Side-chain swaps in a nanobody against an ArsC family reductase

The target was an ArsC family reductase from a Xanthomonadales bacterium.

Target sequence: MKIFGIKNCDKIKKTILWCAQNQRMCYFHDYRVDGTDEELLNHFLKQHPLEELINKKSTTWRNLSDHEKSNLNKNLVINNPTLLIRPIVENNGEITIGFFPEKW

Starting nanobody, numbered sequentially along the chain: EVQLVESGGGLVQTGDSLRLSCAASGSISRIFDMAWFRQAPGKQRELVARVDLFGITSYADFAKVRFTISRDTAKQTVYLQMSSLRPEDTAVYYCAVNGRFDLYWGQGTQVTVSS

Modelled complex:
């Protein structure tokens, strides 16, 4: 099971604890430390449109111009990885957006 | 590519203790989970214990009391301290790690517990 997010996020801590409680082998990918590239985004985009991947409650989103918000694209996310929702979870090939343990 | 080398297996008597070690090496990015699995003849491979990069542990029910997992992150090494060994603990014990790309397995180390 792969967990994507940011280290100090409460929902990431919750997801890591869920792995321990359910005896799951998990890997945590930190968007800022482990990187965010086009290959990762293309992998998410196979199952979810780019708009679904965006944390519109983030400071990063609020600091975008109206033009940037209207022209959301992969390069904008690669350059601003804190735009991404956390957690994103991949389990048995299925990608879920957010904390939904019933789907894992 | 990640390589896992297990050691510490062998033939012991009922009630004895063993400590298994597994060192990870090679083209290692960050390893998050390290674990021990076991497989007895004719049975499926089963989790014994796991530990993550933050030191959070989980145990199978049969292991909770008698076995202790630990890791040395600086050495990329995981240990399994097995106590009060029983004949039903006889199995090949496998080290496993969950890295960025895949789940990696060691070659296994045989533990045989005689009556």
């Amino acid at each position: 099971m792969k967990i994507f997010g940011i280290k100090n996020c409460d929902k990431i801590k919750k997801t890591i604890l869920w792995c321990a409680q359910n005896q799951r082998m998990c890997y945590f990918h930190d968007y800022r430390v482990d990187g965010t590239d086009e290959e990762l985004l293309n992998h998410f985009l196979k199952q979810h449109p780019l708009e679904e991947l965006i944390n519109k409650k983030s400071t990063t989103w609020r600091n975008l111009s109206d033009h940037e918000k209207s022209n959301l694209n992969k390069n904008l996310v690669i350059n601003n990885p804190t735009l991404l929702i956390r957690p994103i979870v991949e389990n048995n090939g299925e990608i879920t957006i957010g904390f939904f343990p019933e789907k894992w | 590519e990640v390589q896992l080398v297990e050691s510490g297996g062998g033939l012991v008597q009922t009630g004895d203790s063993l400590r298994l070690s597994c060192a990870a090496s090679g083209s290692i990015s960050r390893i998050f989970d390290m674990a021990w699995f076991r497989q007895a003849p004719g049975k499926q491979r089963e989790l014994v214990a796991r530990v993550d990069l933050f030191g959070i542990t989980s145990y199978a029910d049969f292991a909770k009391v008698r076995f202790t997992i630990s890791r040395d992150t600086a050495k990329q090494t995981v240990y399994l301290q097995m106590s009060s060994l029983r004949p039903e603990d006889t199995a090949v014990y496998y080290c496993a790690v969950n890295g960025r790309f895949d789940l990696y397995w060691g070659q296994g180390t045989q533990v045989t517990v005689s009556s």

All structures were computed, so every binding effect described here is a prediction rather than a measurement.

Step 1. R30H replaced a CDR1 arginine that formed a salt bridge with target Asp34 and a hydrogen bond to the target's Phe28 backbone. Due to this swap, the modelled interaction was undermined, and the starting design remained the parent. Histidine only grazed target Tyr27 and Asp34, probably lacking the reach and charge to hold either bond.

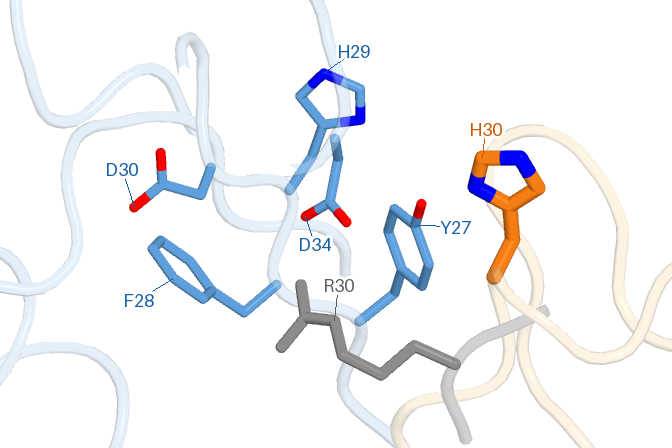
R30H near target Tyr27, Phe28 and Asp34, with the old side chain gray, the new one orange and target residues blue. Each close-up shows one of several predicted models, with close polar atoms joined by dashes; the text follows the consensus of the predictions, so the two can differ.

Step 2. R50S shortened a CDR2 residue that lay against target Ala20 and Gln23 and hydrogen-bonded to the Arg24 backbone. The variant was predicted to bind far less strongly than the parent and was dropped. No reliable complex emerged, and serine was presumably too short to replace these contacts.

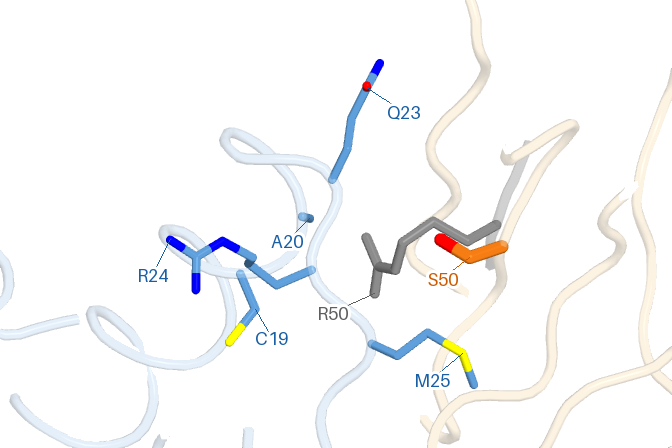
R50S beside target Ala20, Gln23 and Arg24.

Step 3. G99V added a side chain at a CDR3 position that only brushed target Tyr27. Predicted affinity was neither gained nor lost, and the parent was retained. Valine made equally faint contact. Nanobody Asn98 gained packing on target Tyr27, and Phe101 on target Lys2 and Phe4, without evident benefit.

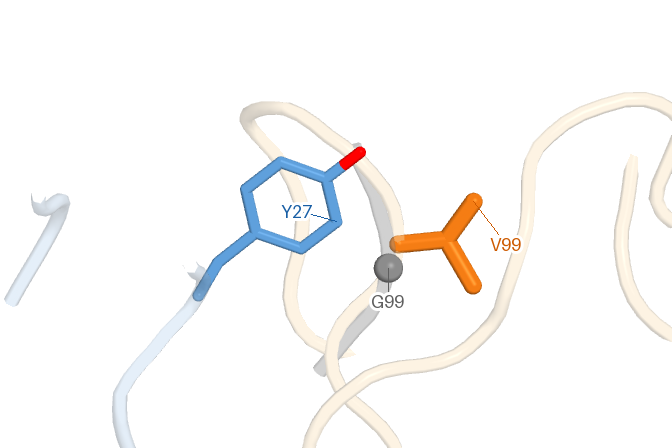
G99V beside target Tyr27.

Step 4. L103Q altered a CDR3 leucine that rested on target Met25. The variant's predicted affinity rose above the parent's, and it became the new parent. Glutamine hardly reached Met25, but nanobody Ala96 now packed there, Arg100 formed a salt bridge with target Glu39, and Phe101 lay against the same glutamate. A resettling of CDR3 may have outweighed the contacts lost.

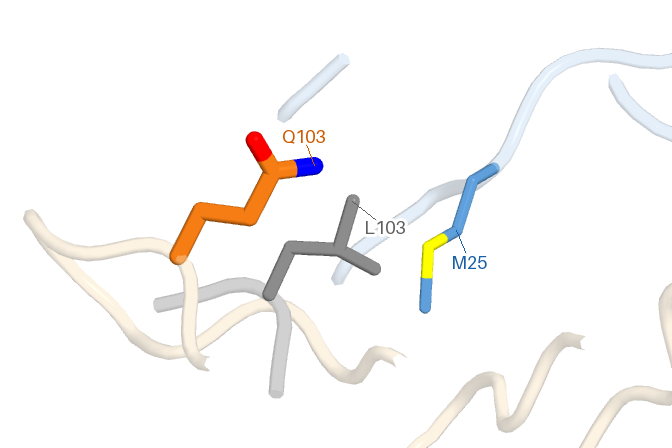
L103Q beside target Met25.

Step 5. D33I, L53F and D102N were combined. Asp33 in CDR1 had packed on target Cys26 and hydrogen-bonded to its backbone, Leu53 in CDR2 had no lasting contact, and Asp102 in CDR3 had a backbone hydrogen bond with target Lys2. On this prediction, the set weakened binding, and it was discarded. Ile33 covered target Met25 and Cys26, Phe53 just reached target Lys7, and Asn102 lost contact. No single swap could be blamed from this step alone.

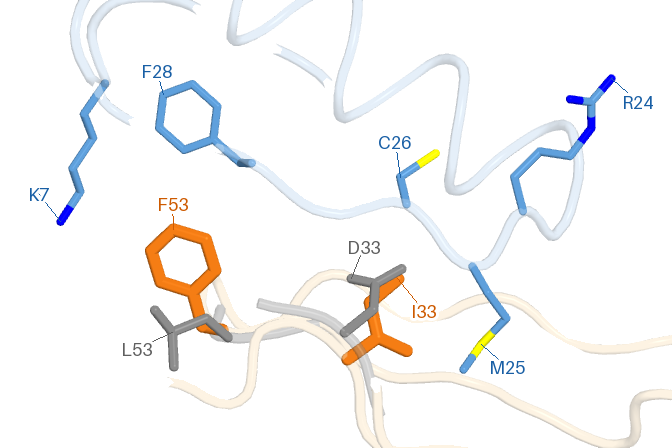
D33I and L53F near target Lys7, Met25 and Cys26.

Step 6. L53F was paired with F54E and F101L. Leu53 had no stable partner, Phe54 lay against target Lys7, and Phe101 against target Glu39, Leu40 and His43. Due to these swaps, the modelled interaction was severely undermined, and the parent stood. The variant could not be placed reliably, and losing either aromatic ring might have contributed.

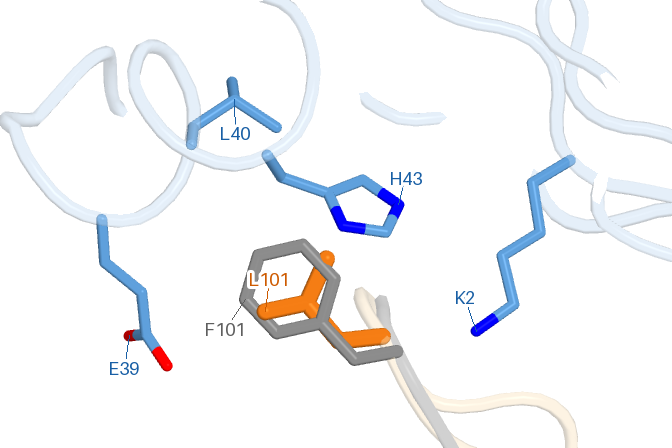
F101L with target Lys2, Glu39, Leu40 and His43.

Step 7. D33I, L53F and F54E changed the aspartate bonded to target Cys26, the unengaged leucine and the ring on target Lys7. In the model, this variant seemed to bind far less strongly than the parent, and it was set aside. Its position on the target was again uncertain. Suspicion fell on F54E, shared with step 6 and absent from the milder loss in step 5.

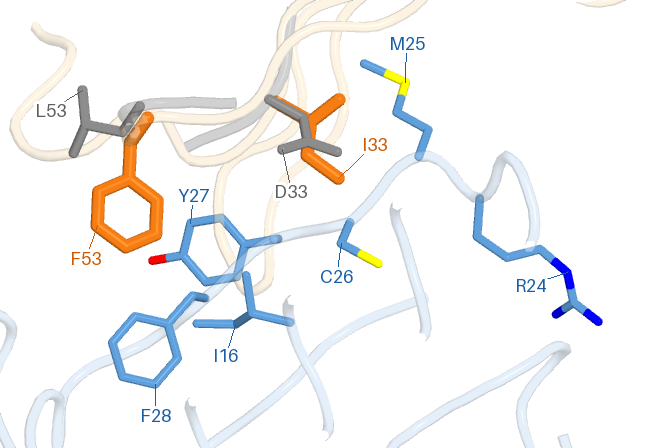
D33I and L53F near target Ile16, Met25, Cys26 and Phe28, with the variant laid onto the earlier design's pose.

Step 8. D102N alone removed the charge from the residue whose backbone bonded to target Lys2. As a result, predicted affinity was lost, and the swap was not kept. Asparagine scarcely met Lys2, and nanobody Gly99 also lost its backbone bond to that residue. The negative charge may have helped hold CDR3 near the lysine, and its removal could account for step 5.

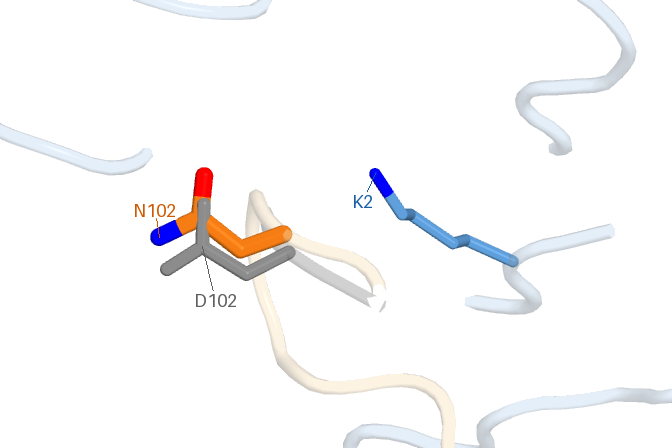
D102N beside target Lys2.

Step 9. D33I and L53F were joined by F101L, replacing the aspartate on target Cys26, the free leucine and the ring on target Glu39, Leu40 and His43. Predicted affinity climbed above the parent's, and all three swaps were carried forward. Ile33 packed on target Met25 and Cys26, Phe53 on target Lys7, Ile16 and Phe28, and Leu101 on target Lys2. Broader nonpolar coverage probably helped, although the credit could not be divided among the swaps.

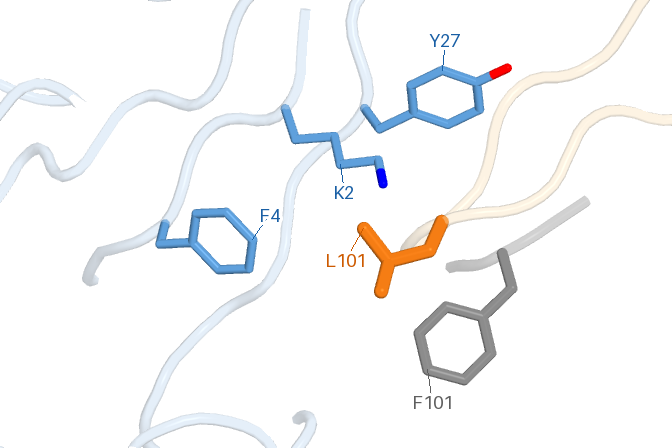
F101L near target Lys2, Phe4 and Tyr27, with the old binder laid onto the new pose.

Step 10. F54E alone replaced a ring that now spanned target Lys7, Lys13 and Ile16. On this prediction, binding became much weaker, and phenylalanine was retained. Glutamate only skimmed Lys7 and formed no salt bridge, while nanobody Ile56 left target Leu17. Despite their positive tips, the lysines apparently offered their hydrocarbon stems, which together with Ile16 suited a ring better than an acid.

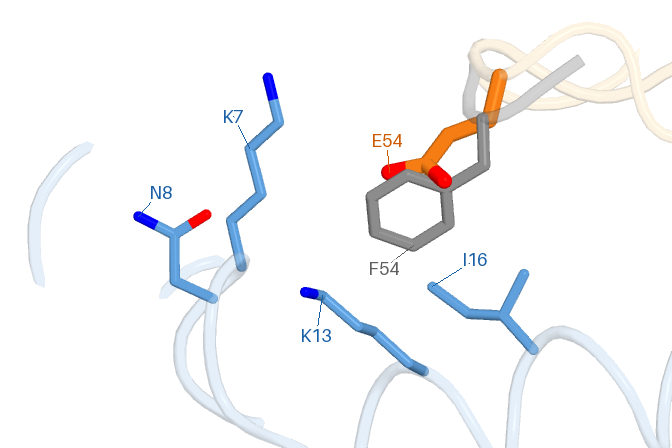
F54E among target Lys7, Lys13 and Ile16.

Step 11. F32V reduced a CDR1 ring seated against target Ile16, Cys26, Tyr27 and Phe28. Due to this swap, the predicted interaction was greatly undermined, and the parent was unchanged. No dependable binding mode was found. Valine, though nonpolar, was probably too small to span this surface.

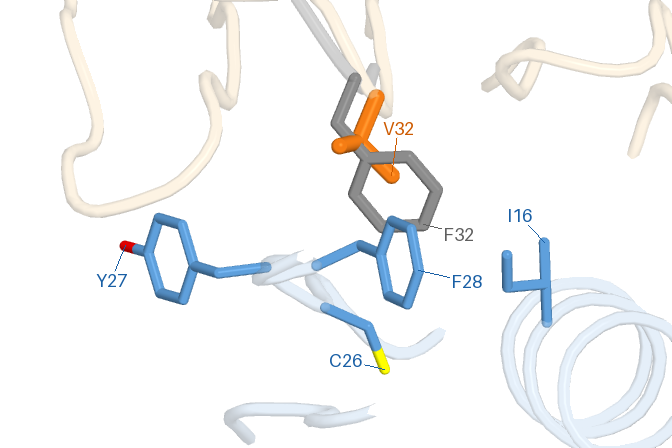
F32V among target Ile16, Cys26, Tyr27 and Phe28.

Step 12. F32L, F54Q and L101P replaced the same CDR1 ring, the CDR2 ring on target Lys7, Lys13 and Ile16, and the leucine on target Lys2. The variant was expected to bind far less strongly than the parent and was dropped. Its placement was unresolved. Removing both rings was a plausible cause, though proline might also have distorted CDR3.

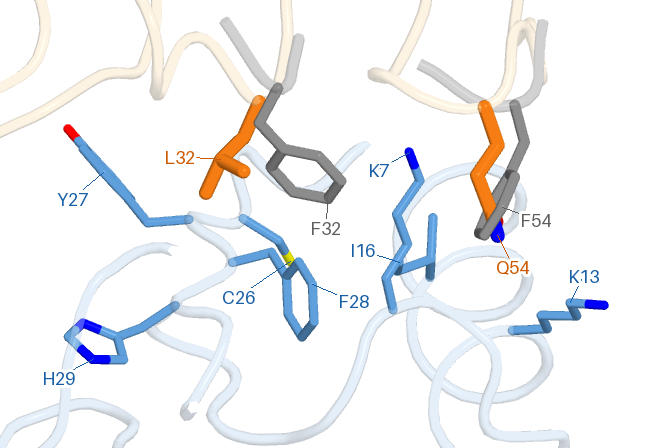
F32L and F54Q near target Lys7, Lys13, Ile16, Tyr27 and Phe28.

Step 13. F54E, S58T and Y59K altered the ring on the target's lysines and Ile16, a serine hydrogen-bonded to the target's Ala20 backbone, and a tyrosine whose backbone bonded to target Gln23. Much predicted affinity was lost, and the parent was kept. No credible complex was obtained. Because F54E alone had caused a large drop, little could be inferred about the other swaps.

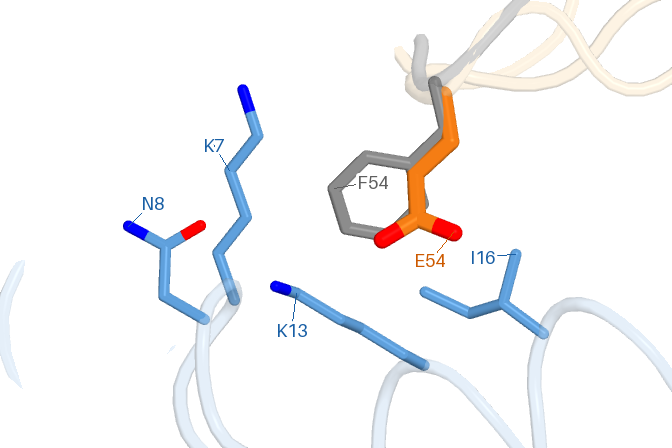
F54E near target Lys7, Lys13 and Ile16, with the variant laid onto the earlier design's pose.

Step 14. I28T changed a CDR1 residue that had no persistent contact with the target. The variant's predicted affinity sank far below the parent's, and it was discarded. Threonine also stayed clear of the target, and nanobody Arg100 lost a hydrogen bond to target His29. The contacts did not explain so large a drop, though isoleucine may have supported the shape of CDR1.

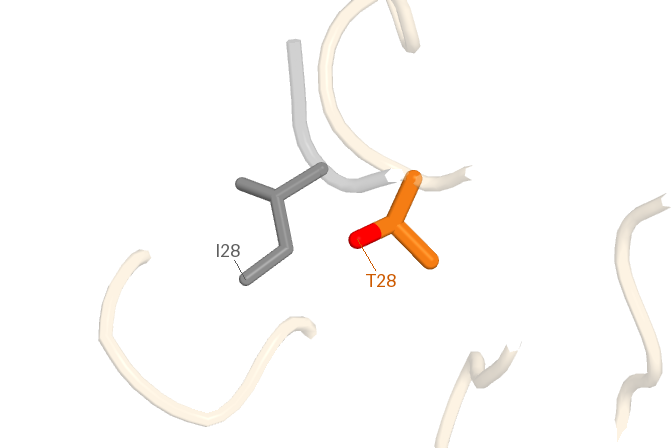
I28T, with the old binder laid onto the new pose and no target residue close enough to draw.

Step 15. F32V, I33S and F54Q replaced nonpolar residues that together covered target Lys7, Lys13, Ile16 and the stretch from Met25 to Phe28. On this prediction, they made binding much weaker, and none was kept. The model settled on no trustworthy arrangement. F32V alone had done the same, so the effects of the two polar swaps remained unknown.

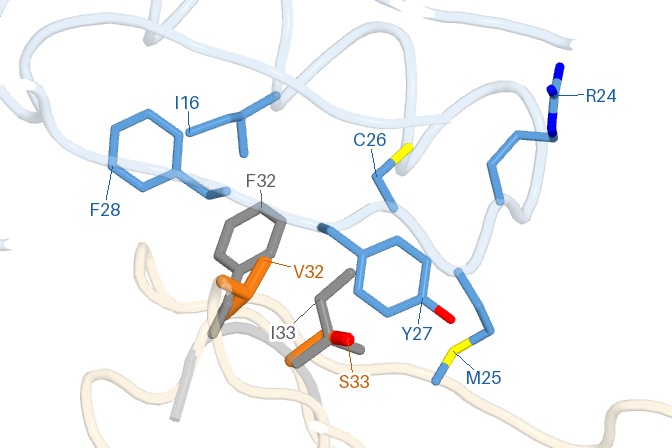
F32V and I33S near target Ile16 and Met25 to Phe28, with the variant laid onto the earlier design's pose.

Step 16. F32W enlarged the ring lying on target Ile16, Cys26, Tyr27 and Phe28. Due to this swap, the modelled interaction was sharply undermined, and phenylalanine stayed. Tryptophan still packed on Ile16, Tyr27 and Phe28 and hydrogen-bonded to the Cys26 backbone. However, nanobody Phe53, Asn98 and Gln103 lost contact with target Ile16, Met25 and Tyr27, respectively. Together with step 11, this suggested a site closely fitted to phenylalanine, where extra bulk displaced other contacts.

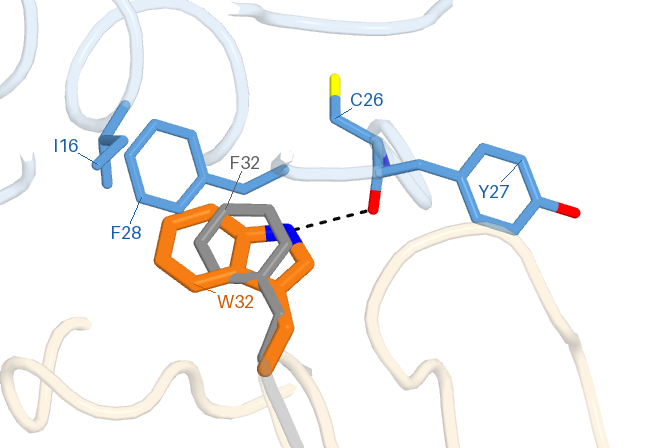
F32W among target Ile16, Cys26, Tyr27 and Phe28.

Step 17. G99A added a methyl group to the CDR3 glycine that lightly touched target Tyr27 and Phe28. The variant was predicted to bind more strongly than the parent and replaced it. Alanine made no lasting contact, but nanobody Leu101 gained target Phe4 and His29, and Arg30 gained target Val33, while a few other contacts lapsed. The benefit was probably indirect, through loop shape. Valine had been neutral here in an earlier parent, so replacing glycine was not always sufficient.

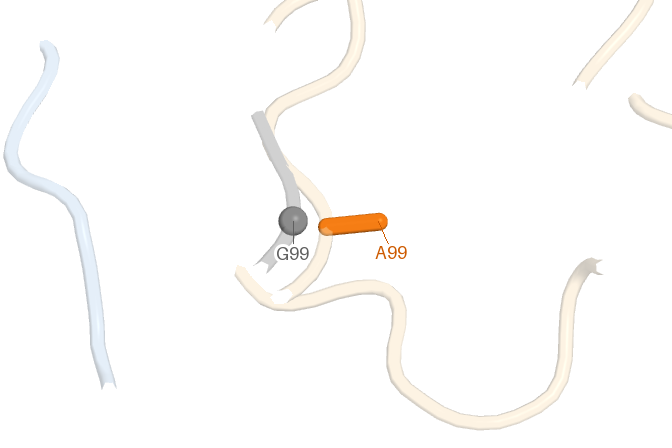
G99A, with no target residue close enough to draw.

The best design carried D33I, L53F, G99A, F101L and L103Q. It formed a confidently modelled interface and was predicted to bind far more strongly than the starting nanobody.

Final sequence: EVQLVESGGGLVQTGDSLRLSCAASGSISRIFIMAWFRQAPGKQRELVARVDFFGITSYADFAKVRFTISRDTAKQTVYLQMSSLRPEDTAVYYCAVNARLDQYWGQGTQVTVSS

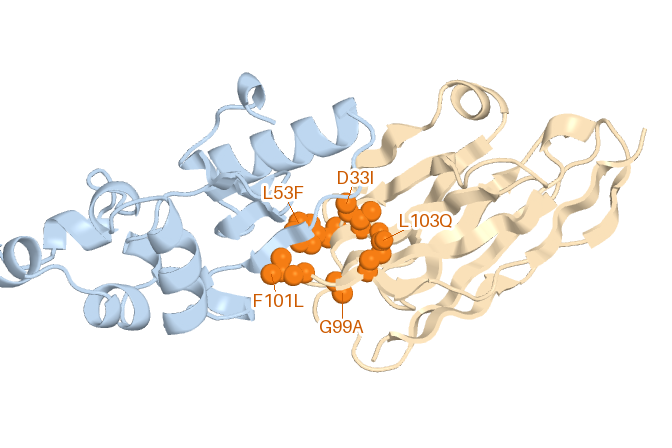
The final complex, with the target pale blue, the nanobody pale orange and the side chains that differ from the start as orange spheres.

The predictions favored nonpolar coverage of target Ile16, the strand and loop from Met25 to Phe28, and the stems of Lys7 and Lys13. Phenylalanines at nanobody positions 32 and 54 carried this core, joined by Ile33 and Phe53, whose separate contributions were not established. Around it, the models favored long, positively charged side chains at positions 30 and 50, with Arg30 pairing with target Asp34 and Arg50 reaching the target's Arg24 backbone. In CDR3, they favored a small alanine at 99, aspartate over asparagine at 102 and glutamine over leucine at 103, with Leu101 resting on target Lys2, Phe4 and His29. They argued against shrinking or enlarging Phe32, placing an acid at 54, shortening either arginine, or making Ile28 polar, even though it lay outside the interface.